The target was a bacterial HTH arsR-type domain-containing protein.

Target sequence: MFLSFSFLKNKTAVIFKAFCDENRIRIIKLLRSGEKCACKLLEEINVTQPTLSHHMKILCDAEIVVGRKEGKWTHYSISEKGVEQAKECLQLLTARDDECENKSCCE

Starting minibinder sequence: SLSREDRIVAELFRILKRRFPEADRDVALHIAMRGMEQMEIRGLSQEEALERAMRILERILKDPEKRRRKERRAKELMAIIRRLMGQ

Predicted complex (target, then binder):
Amino acid sequence: MFLSFSFLKNKTAVIFKAFCDENRIRIIKLLRSGEKCACKLLEEINVTQPTLSHHMKILCDAEIVVGRKEGKWTHYSISEKGVEQAKECLQLLTARDDECENKSCCE
Amino acid sequence: SLSREDRIVAELFRILKRRFPEADRDVALHIAMRGMEQMEIRGLSQEEALERAMRILERILKDPEKRRRKERRAKELMAIIRRLMGQ
Repeated sequence: MFLSFSFLKNKTAVIFKAFCDENRIRIIKLLRSGEKCACKLLEEINVTQPTLSHHMKILCDAEIVVGRKEGKWTHYSISEKGVEQAKECLQLLTARDDECENKSCCE
Repeated sequence: SLSREDRIVAELFRILKRRFPEADRDVALHIAMRGMEQMEIRGLSQEEALERAMRILERILKDPEKRRRKERRAKELMAIIRRLMGQ
């Protein structure tokens, strides 16, 4: 029954942080065509391997991307569930108040 | 374990339900969460946030049409929250 206010706030921040970087946007766009291994992403984005690993951790922690290990390689894809969760977080964040408490109805 | 913020939300909710036992659970919980937000955003004390929350809930309960609308809205928002938390 118990709701976690701090969990929701943190989840929202993690999600928005994941989108707030030009390289992570490029990675997401590359993944629109399907699952890709880390090696393929390195070829397409001019960053070092540690930098790519950092970006993928942020995207995976936000659940926007999921990693699938196959042998020694990790393959990444966009998570439909994670994208839906991101949409719901934004919906909650921007849910309108229909009370006049912050604004007088006479103003 | 619970964060400080979560403990405050729980305390606000408990007081609201004790003072207004007829209030819909989801409405009271949503108002408690908004109270914590007011503390964070506007620097209200917990006492100020509670006073504000009580006035809002009292106003809702006095108007049957507003009460029904707020119950529908709270149900929708709480359902989203529960899904995000993995229920």

All structures and binding outcomes here were computed, not measured in experiments.

Round 1 introduced M33F and K70Y. The binder's Met33, in helix 2, only grazed target Leu3, Phe5 and Leu8, while its Lys70, in helix 4, formed salt bridges with target Asp98 and Glu99. The change was predicted to help, and the variant became the template, the base for further mutations. Phe33 packed against all three hydrophobic residues, probably filling the space better, and Tyr70 lay against target Asp98 and hydrogen-bonded to Glu101. Either mutation could have supplied the gain.

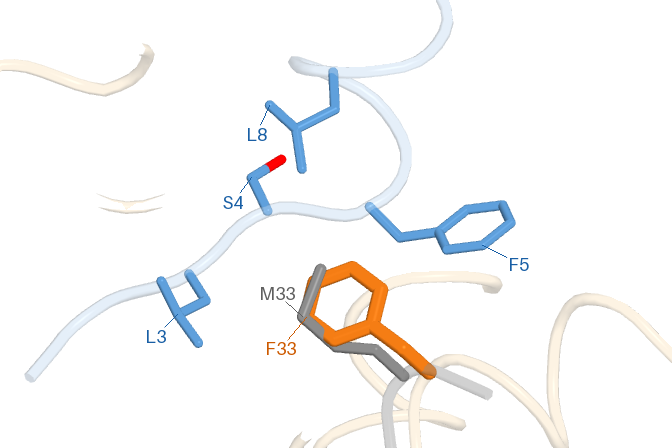
M33F beside target Leu3, Phe5 and Leu8, with the old side chain gray, the new one orange and target residues blue. Each close-up shows one of several predicted models, with close polar atoms joined by dashes; the text goes by what most predictions agree on, which may be fewer bonds.

Round 2 combined F33L, E37W, I60F and L84Y. Phe33 and Glu37 of the binder both touched target Phe5, its Ile60 met target Cys100, and its Leu84 sat among target Leu8, Gln85, Glu88 and Cys89. The computed verdict on binding was strongly unfavorable. No reliable pose emerged, so the cause was unclear, though tyrosine may have crowded a site that fitted leucine.

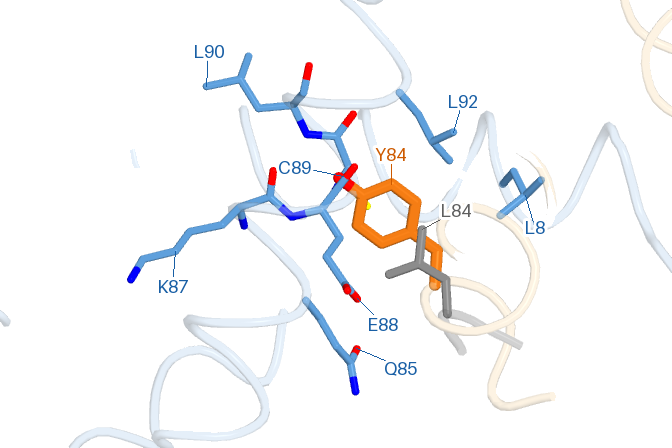
L84Y laid onto the template's pose, among target Leu8, Gln85, Glu88 and Cys89.

Round 3 reversed two charges with E40R and R83E. The original side chains formed salt bridges with target Lys9 and Glu88, respectively. After these mutations, the binder showed a large loss in predicted affinity relative to the template. It could not be placed with confidence, plausibly because both attractive pairs had become pairs of like charges.

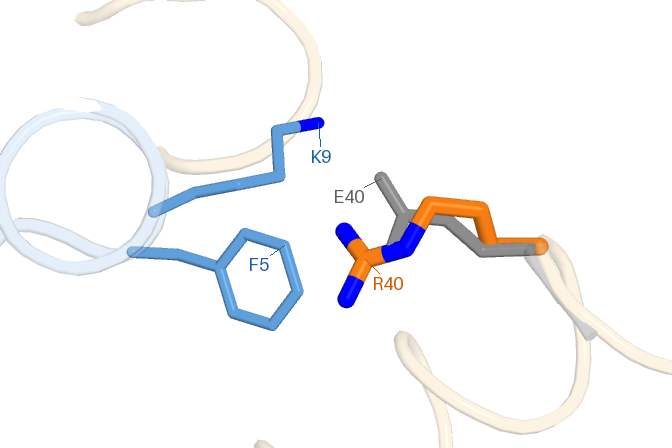
E40R laid onto the template's pose, near target Phe5 and Lys9.

Round 4 tried E5K, F33H, R52H and L77E. In that order, the old residues paired with target Lys9, covered the Leu3, Phe5 and Leu8 patch, brushed Glu101 and rested on Leu92. With all four applied, modelled binding went down sharply. There was no dependable pose to inspect, but a reversed charge and polar groups at two hydrophobic contacts were all plausible costs.

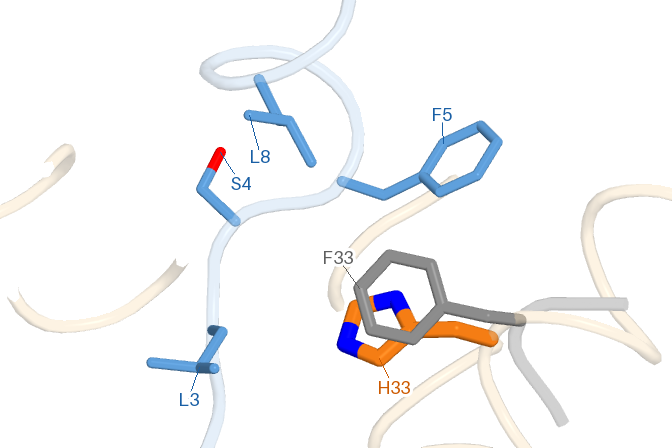
F33H beside target Leu3, Phe5 and Leu8.

Round 5 made S3N and D6E near the binder's N-terminus. Its Ser3 hydrogen-bonded to target Ser6, and its Asp6 to target Ser4, Ser6 and the backbone of Phe5 and Ser6. Set against the template, the variant was a weaker predicted binder. Neither new residue kept those bonds, and Glu6 leaned on target Phe2. The binder's Glu5 took over some of them but gave up target Lys9. The shorter side chains probably matched this network's spacing better.

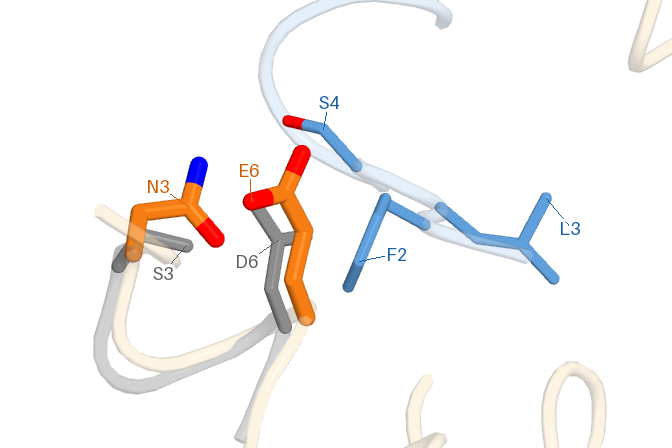
D6E and S3N near target Phe2, Leu3 and Ser4, with the old binder laid onto the new pose.

Round 6 placed I80V and R83V in helix 4, where Ile80 packed against target Glu88, Gln91 and Leu92, and Arg83 paired with that same glutamate. The change seemed to hurt predicted binding badly. No trustworthy pose resulted. Valine cannot form the salt bridge, has less reach and is a poor helix former, any of which might have mattered.

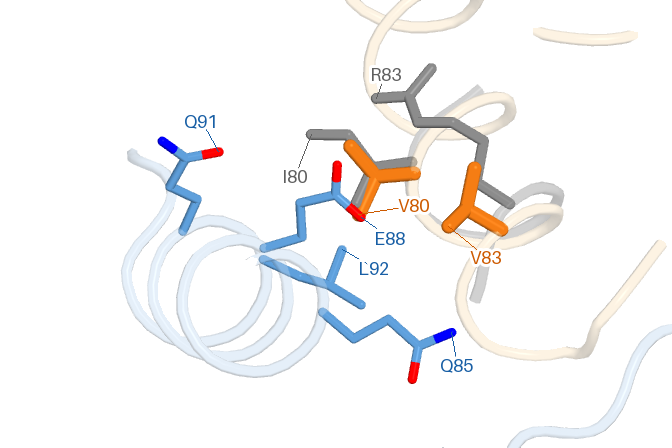
I80V and R83V opposite target Glu88, Gln91 and Leu92.

Round 7 paired R69N with M85Y. The binder's Arg69 formed a salt bridge with target Asp98, and its Met85 lay against target Leu3, Ser4 and Phe7. The predicted verdict was unfavorable. Asn69 made no lasting contact, while Tyr85 exchanged target Leu3 for Phe2. Losing the charge pair was a likely cost, though the ring may also have fitted less well.

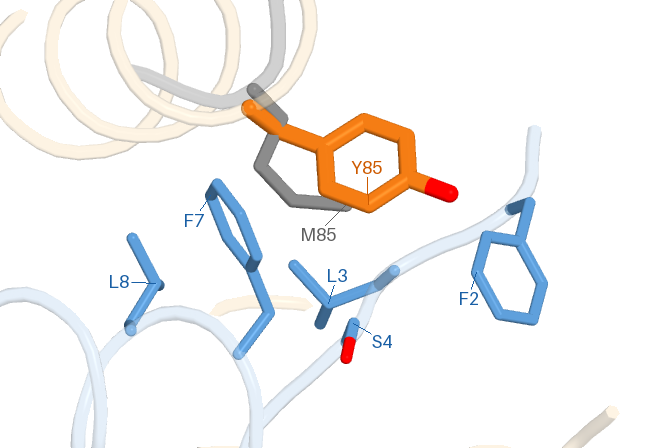
M85Y among target Phe2, Leu3, Ser4 and Phe7.

Round 8 tested E5V and E37H. Both glutamates touched target Phe5, and the first also paired with target Lys9. After the mutations, computed affinity fell below the template's. Val5 still reached target Phe5 but could not form the salt bridge, and His37 hardly met the ring. Removing two acids from the neighborhood of a target lysine probably contributed.

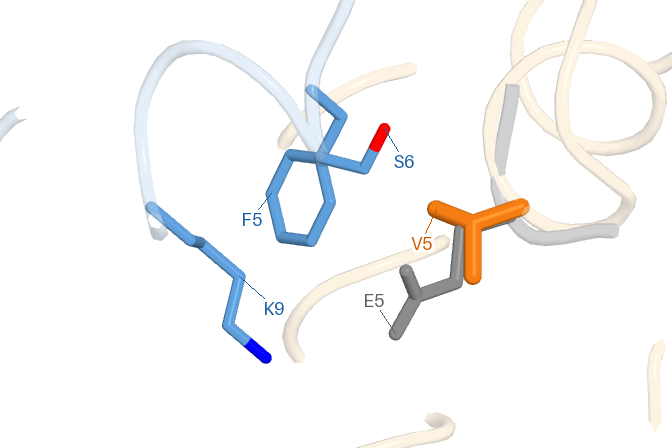
E5V beside target Phe5, Ser6 and Lys9.

Round 9 replaced two arginines through R59K and R73M. They hydrogen-bonded to the target backbone at Cys100 and Arg96, respectively, and the second also touched target Asp98. With both applied, predicted binding dropped steeply. The pose was too uncertain to show why, although methionine cannot donate a side-chain hydrogen bond and lysine offers fewer donors than arginine.

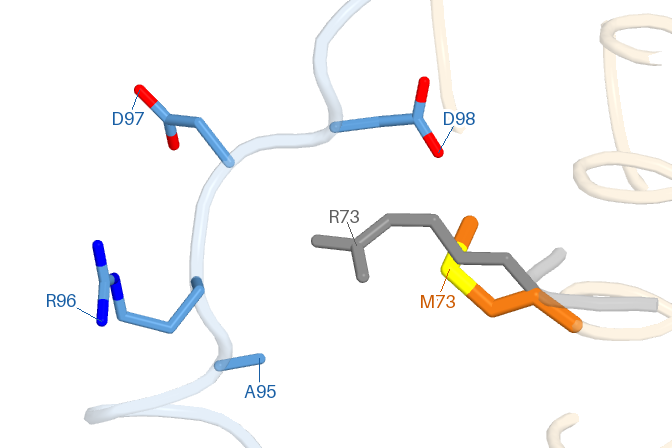
R73M laid onto the template's pose, near target Arg96 and Asp98.

Round 10 brought D6Q, F33D, R52E and K66I. The binder's Asp6 held the hydrogen bonds around target Ser4 and Ser6, its Phe33 covered the adjoining hydrophobic patch, its Arg52 skimmed target Glu101, and its Lys66 met target Cys100. The variant was modelled as a far weaker binder than the template. The pose shifted: Gln6 moved to target Phe7, Asp33 bonded to target Ser6, and the other two made little or no contact. Disturbing the polar network and the patch together was the likely cause.

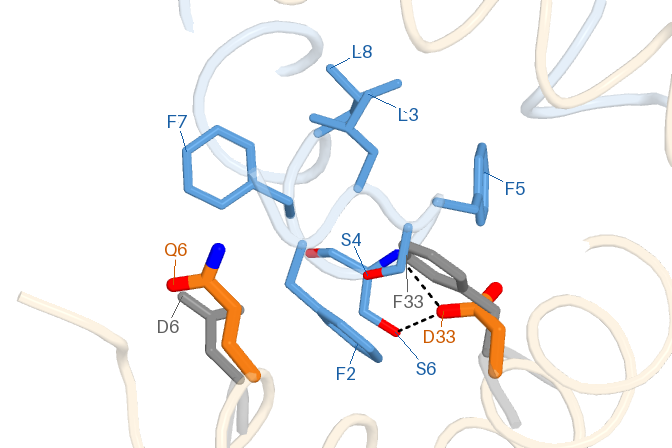
F33D and D6Q along target Phe2 through Leu8.

Round 11 made I81A and Q87P. The binder's Ile81 packed against target Leu3, Leu8 and Leu92, and its terminal Gln87 grazed target Met1 and Phe2. The change appeared to help in the prediction and was carried into the template. Ala81 kept only target Leu3, Pro87 had no stable partner, and the binder's Met85 now reached target Leu8. A smaller residue may have let helix 4 settle differently, but the contacts did not clearly explain the gain.

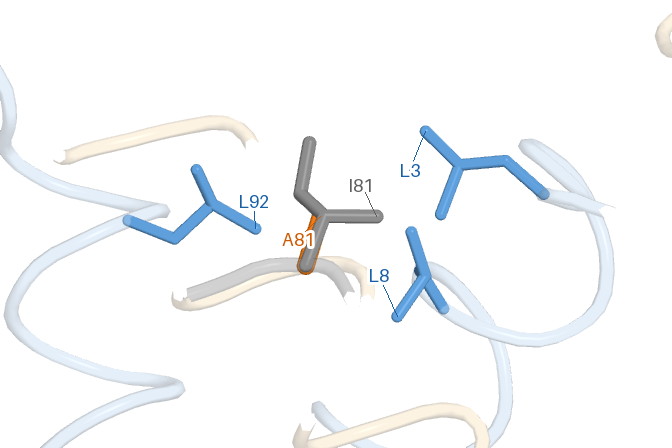
I81A facing target Leu3, Leu8 and Leu92.

Round 12 combined F33M, R34K, Q38Y and A81I. On the binder, Phe33 covered the hydrophobic patch, Arg34 bonded to the backbone of target Ala95 and Arg96, Gln38 had no regular partner, and Ala81 touched target Leu3. The computed verdict was heavily unfavorable. Met33 retained only target Leu3, Lys34 paired with target Asp97, Tyr38 brushed that aspartate, and Ile81 met target Leu8 and Leu92. Loss of the aromatic ring at position 33 was a reasonable suspect, though it was not tested alone.

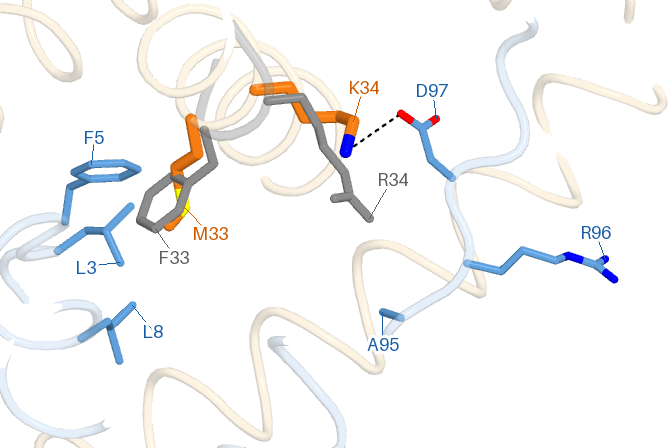
F33M and R34K with target Leu3, Phe5, Leu8 and Asp97.

Round 13 tried R34K and A81I alongside L77R and P87Q. The binder's Arg34 and Ala81 had the contacts just described, its Leu77 rested on target Leu92 and Ala95, and its Pro87 was unengaged. After these mutations, the binder gained predicted affinity and became the template. Lys34 formed salt bridges with target Asp97 and Glu101, while Arg77 kept target Leu92 and bonded to the backbone of target Arg96. Ile81 touched its three leucines again, and Gln87 stayed free. The new polar links to the target's acidic tail probably helped. R34K and A81I had now appeared in both a predicted loss and a gain, suggesting that their companions made the difference.

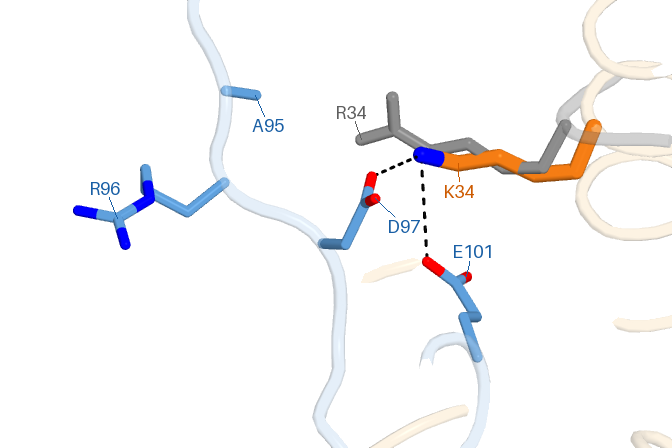
R34K near target Ala95, Arg96, Asp97 and Glu101.

Round 14 tested K66V and M85I. The lysine touched target Cys100, and the methionine touched target Phe2, Leu3, Ser4 and Phe7. With both applied, modelled binding stayed about flat, and the template was kept. Val66 preserved the cysteine contact, suggesting that charge mattered little there. Ile85 held only target Ser4 and Phe7, perhaps offset by new packing elsewhere.

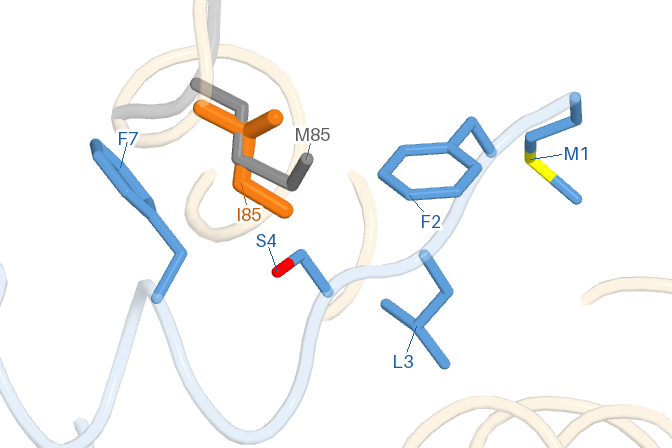
M85I beside target Phe2, Leu3, Ser4 and Phe7.

Round 15 made E37D and R73K. The binder's Glu37 lay against target Phe5, and its Arg73 engaged target Asp98 and the Arg96 backbone. The variant was predicted to be roughly equivalent to the template and was not adopted. Asp37 still touched the ring, and Lys73 kept the salt bridge without the backbone bond. Preserving the charges was apparently enough.

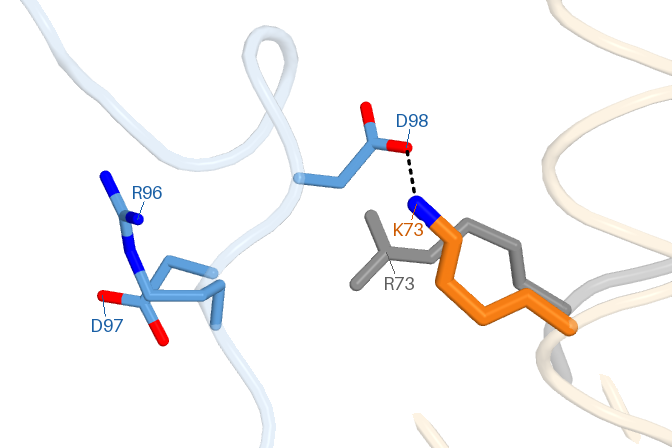
R73K next to target Arg96, Asp97 and Asp98.

Round 16 introduced I56V, Y70N, R73Y and M78V. The binder's Ile56 and Tyr70 contacted target Glu101, its Tyr70 and Arg73 contacted target Asp98, and its Met78 skimmed target Leu3. The change was predicted to hurt. Val56 lost contact and Asn70 nearly did, while Tyr73 kept the bond to the target backbone but not the salt bridge. Closer packing of Val78 on target Leu3 seemingly could not repay a looser hold on the acidic tail.

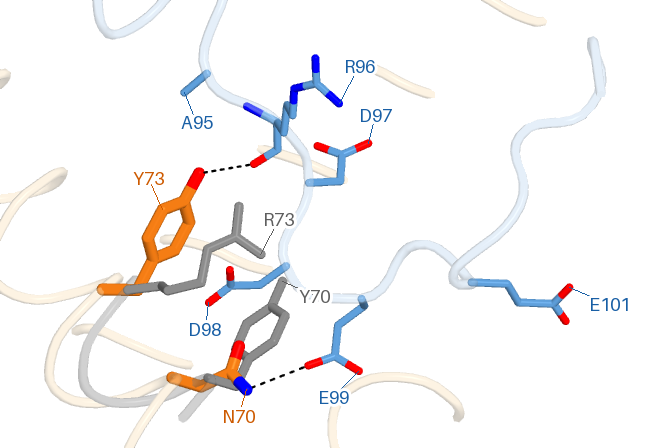
R73Y and Y70N with target Arg96, Asp98 and Glu101.

Round 17 put I81S and M85Q into helix 4. The isoleucine met target Leu3, Leu8 and Leu92, and the methionine met target Phe2, Leu3, Ser4 and Phe7. The computed verdict was favorable, and both entered the template. Ser81 only grazed the leucines, but Gln85 packed against target Leu3, Ser4, Phe7 and Leu8 and hydrogen-bonded to the backbone of that serine. The binder's Leu84 also gained target Leu8 and Glu88. Glutamine offers methionine's reach with a polar tip, and a smaller neighbor may have given it room, though the two effects were not separated.

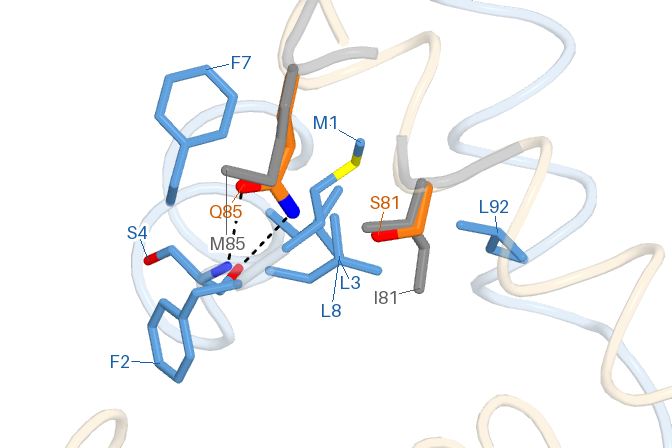
M85Q and I81S among target Leu3, Ser4, Phe7, Leu8 and Leu92.

Round 18 paired E5R with L84F. The binder's Glu5 engaged target Phe5 and Lys9, and its Leu84 nestled among target Leu8, Lys11, Gln85, Glu88 and Cys89. After these mutations, predicted affinity fell far below the template's. No convincing pose was found. Repulsion from target Lys9 and an oversized ring at position 84 were both possible, in line with rounds 4 and 2.

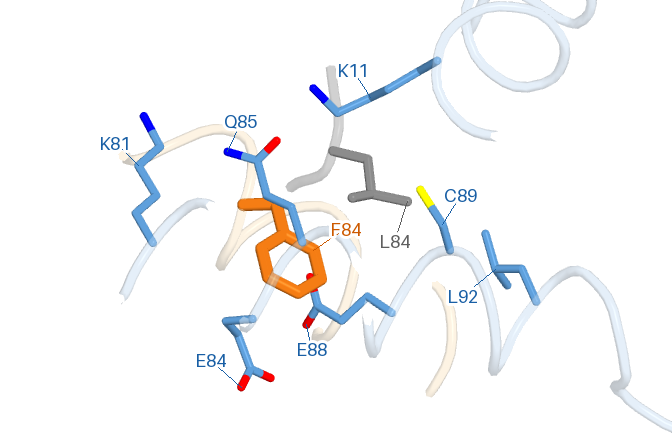
L84F laid onto the template's pose, near target Lys11, Gln85, Glu88 and Cys89.

Round 19 tried M36I and R69F. The binder's Met36 touched target Phe5, and its Arg69 formed salt bridges with target Asp98 and Glu99. With both applied, computed binding went down. Ile36 maintained its contact, whereas Phe69 scarcely reached target Asp98. As in round 7, losing the positive charge at position 69 was a likely reason.

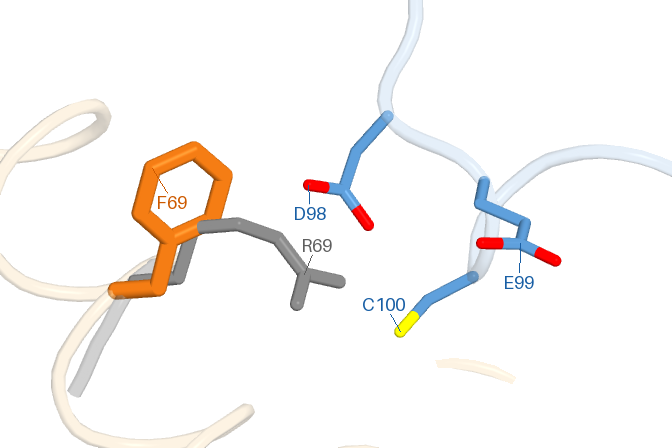
R69F beside target Asp98, Glu99 and Cys100.

The best design overall was the template from round 17, which carried M33F, R34K, K70Y, L77R, I81S and M85Q. It had a confidently modelled interface and was predicted to bind far better than the start.

Final sequence: SLSREDRIVAELFRILKRRFPEADRDVALHIAFKGMEQMEIRGLSQEEALERAMRILERILKDPEKRRRYERRAKERMAISRRLQGQ

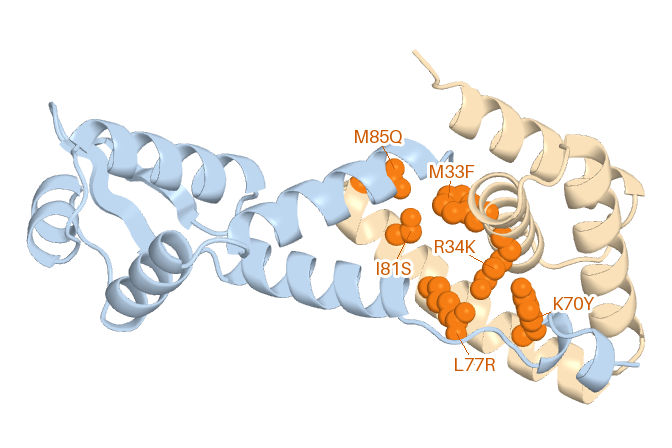
The whole final complex, with the target pale blue, the binder pale orange and side chains that differ from the start as orange spheres.

Against the target's N-terminal segment, the predictions favored phenylalanine at binder position 33 for hydrophobic packing, short hydrogen-bonding residues at positions 3 and 6, and acids at 5 and 40 facing target Lys9. In the binder's helix 4, they favored Ile80 and Leu84 for packing, Arg83 opposite target Glu88, and a small residue at 81 together with Gln85. Along the target's acidic tail, they favored basic side chains at binder positions 34, 59, 69, 73 and 77, with tyrosine at 70. Aspartate at 37, valine at 66 and lysine at 73 were tolerated.

The predictions disfavored variants that reversed or removed salt-bridging charges, put an aromatic ring at 84, replaced the binder's Phe33 or lengthened its Asp6. Because every round changed several residues, each single-position preference remained an inference.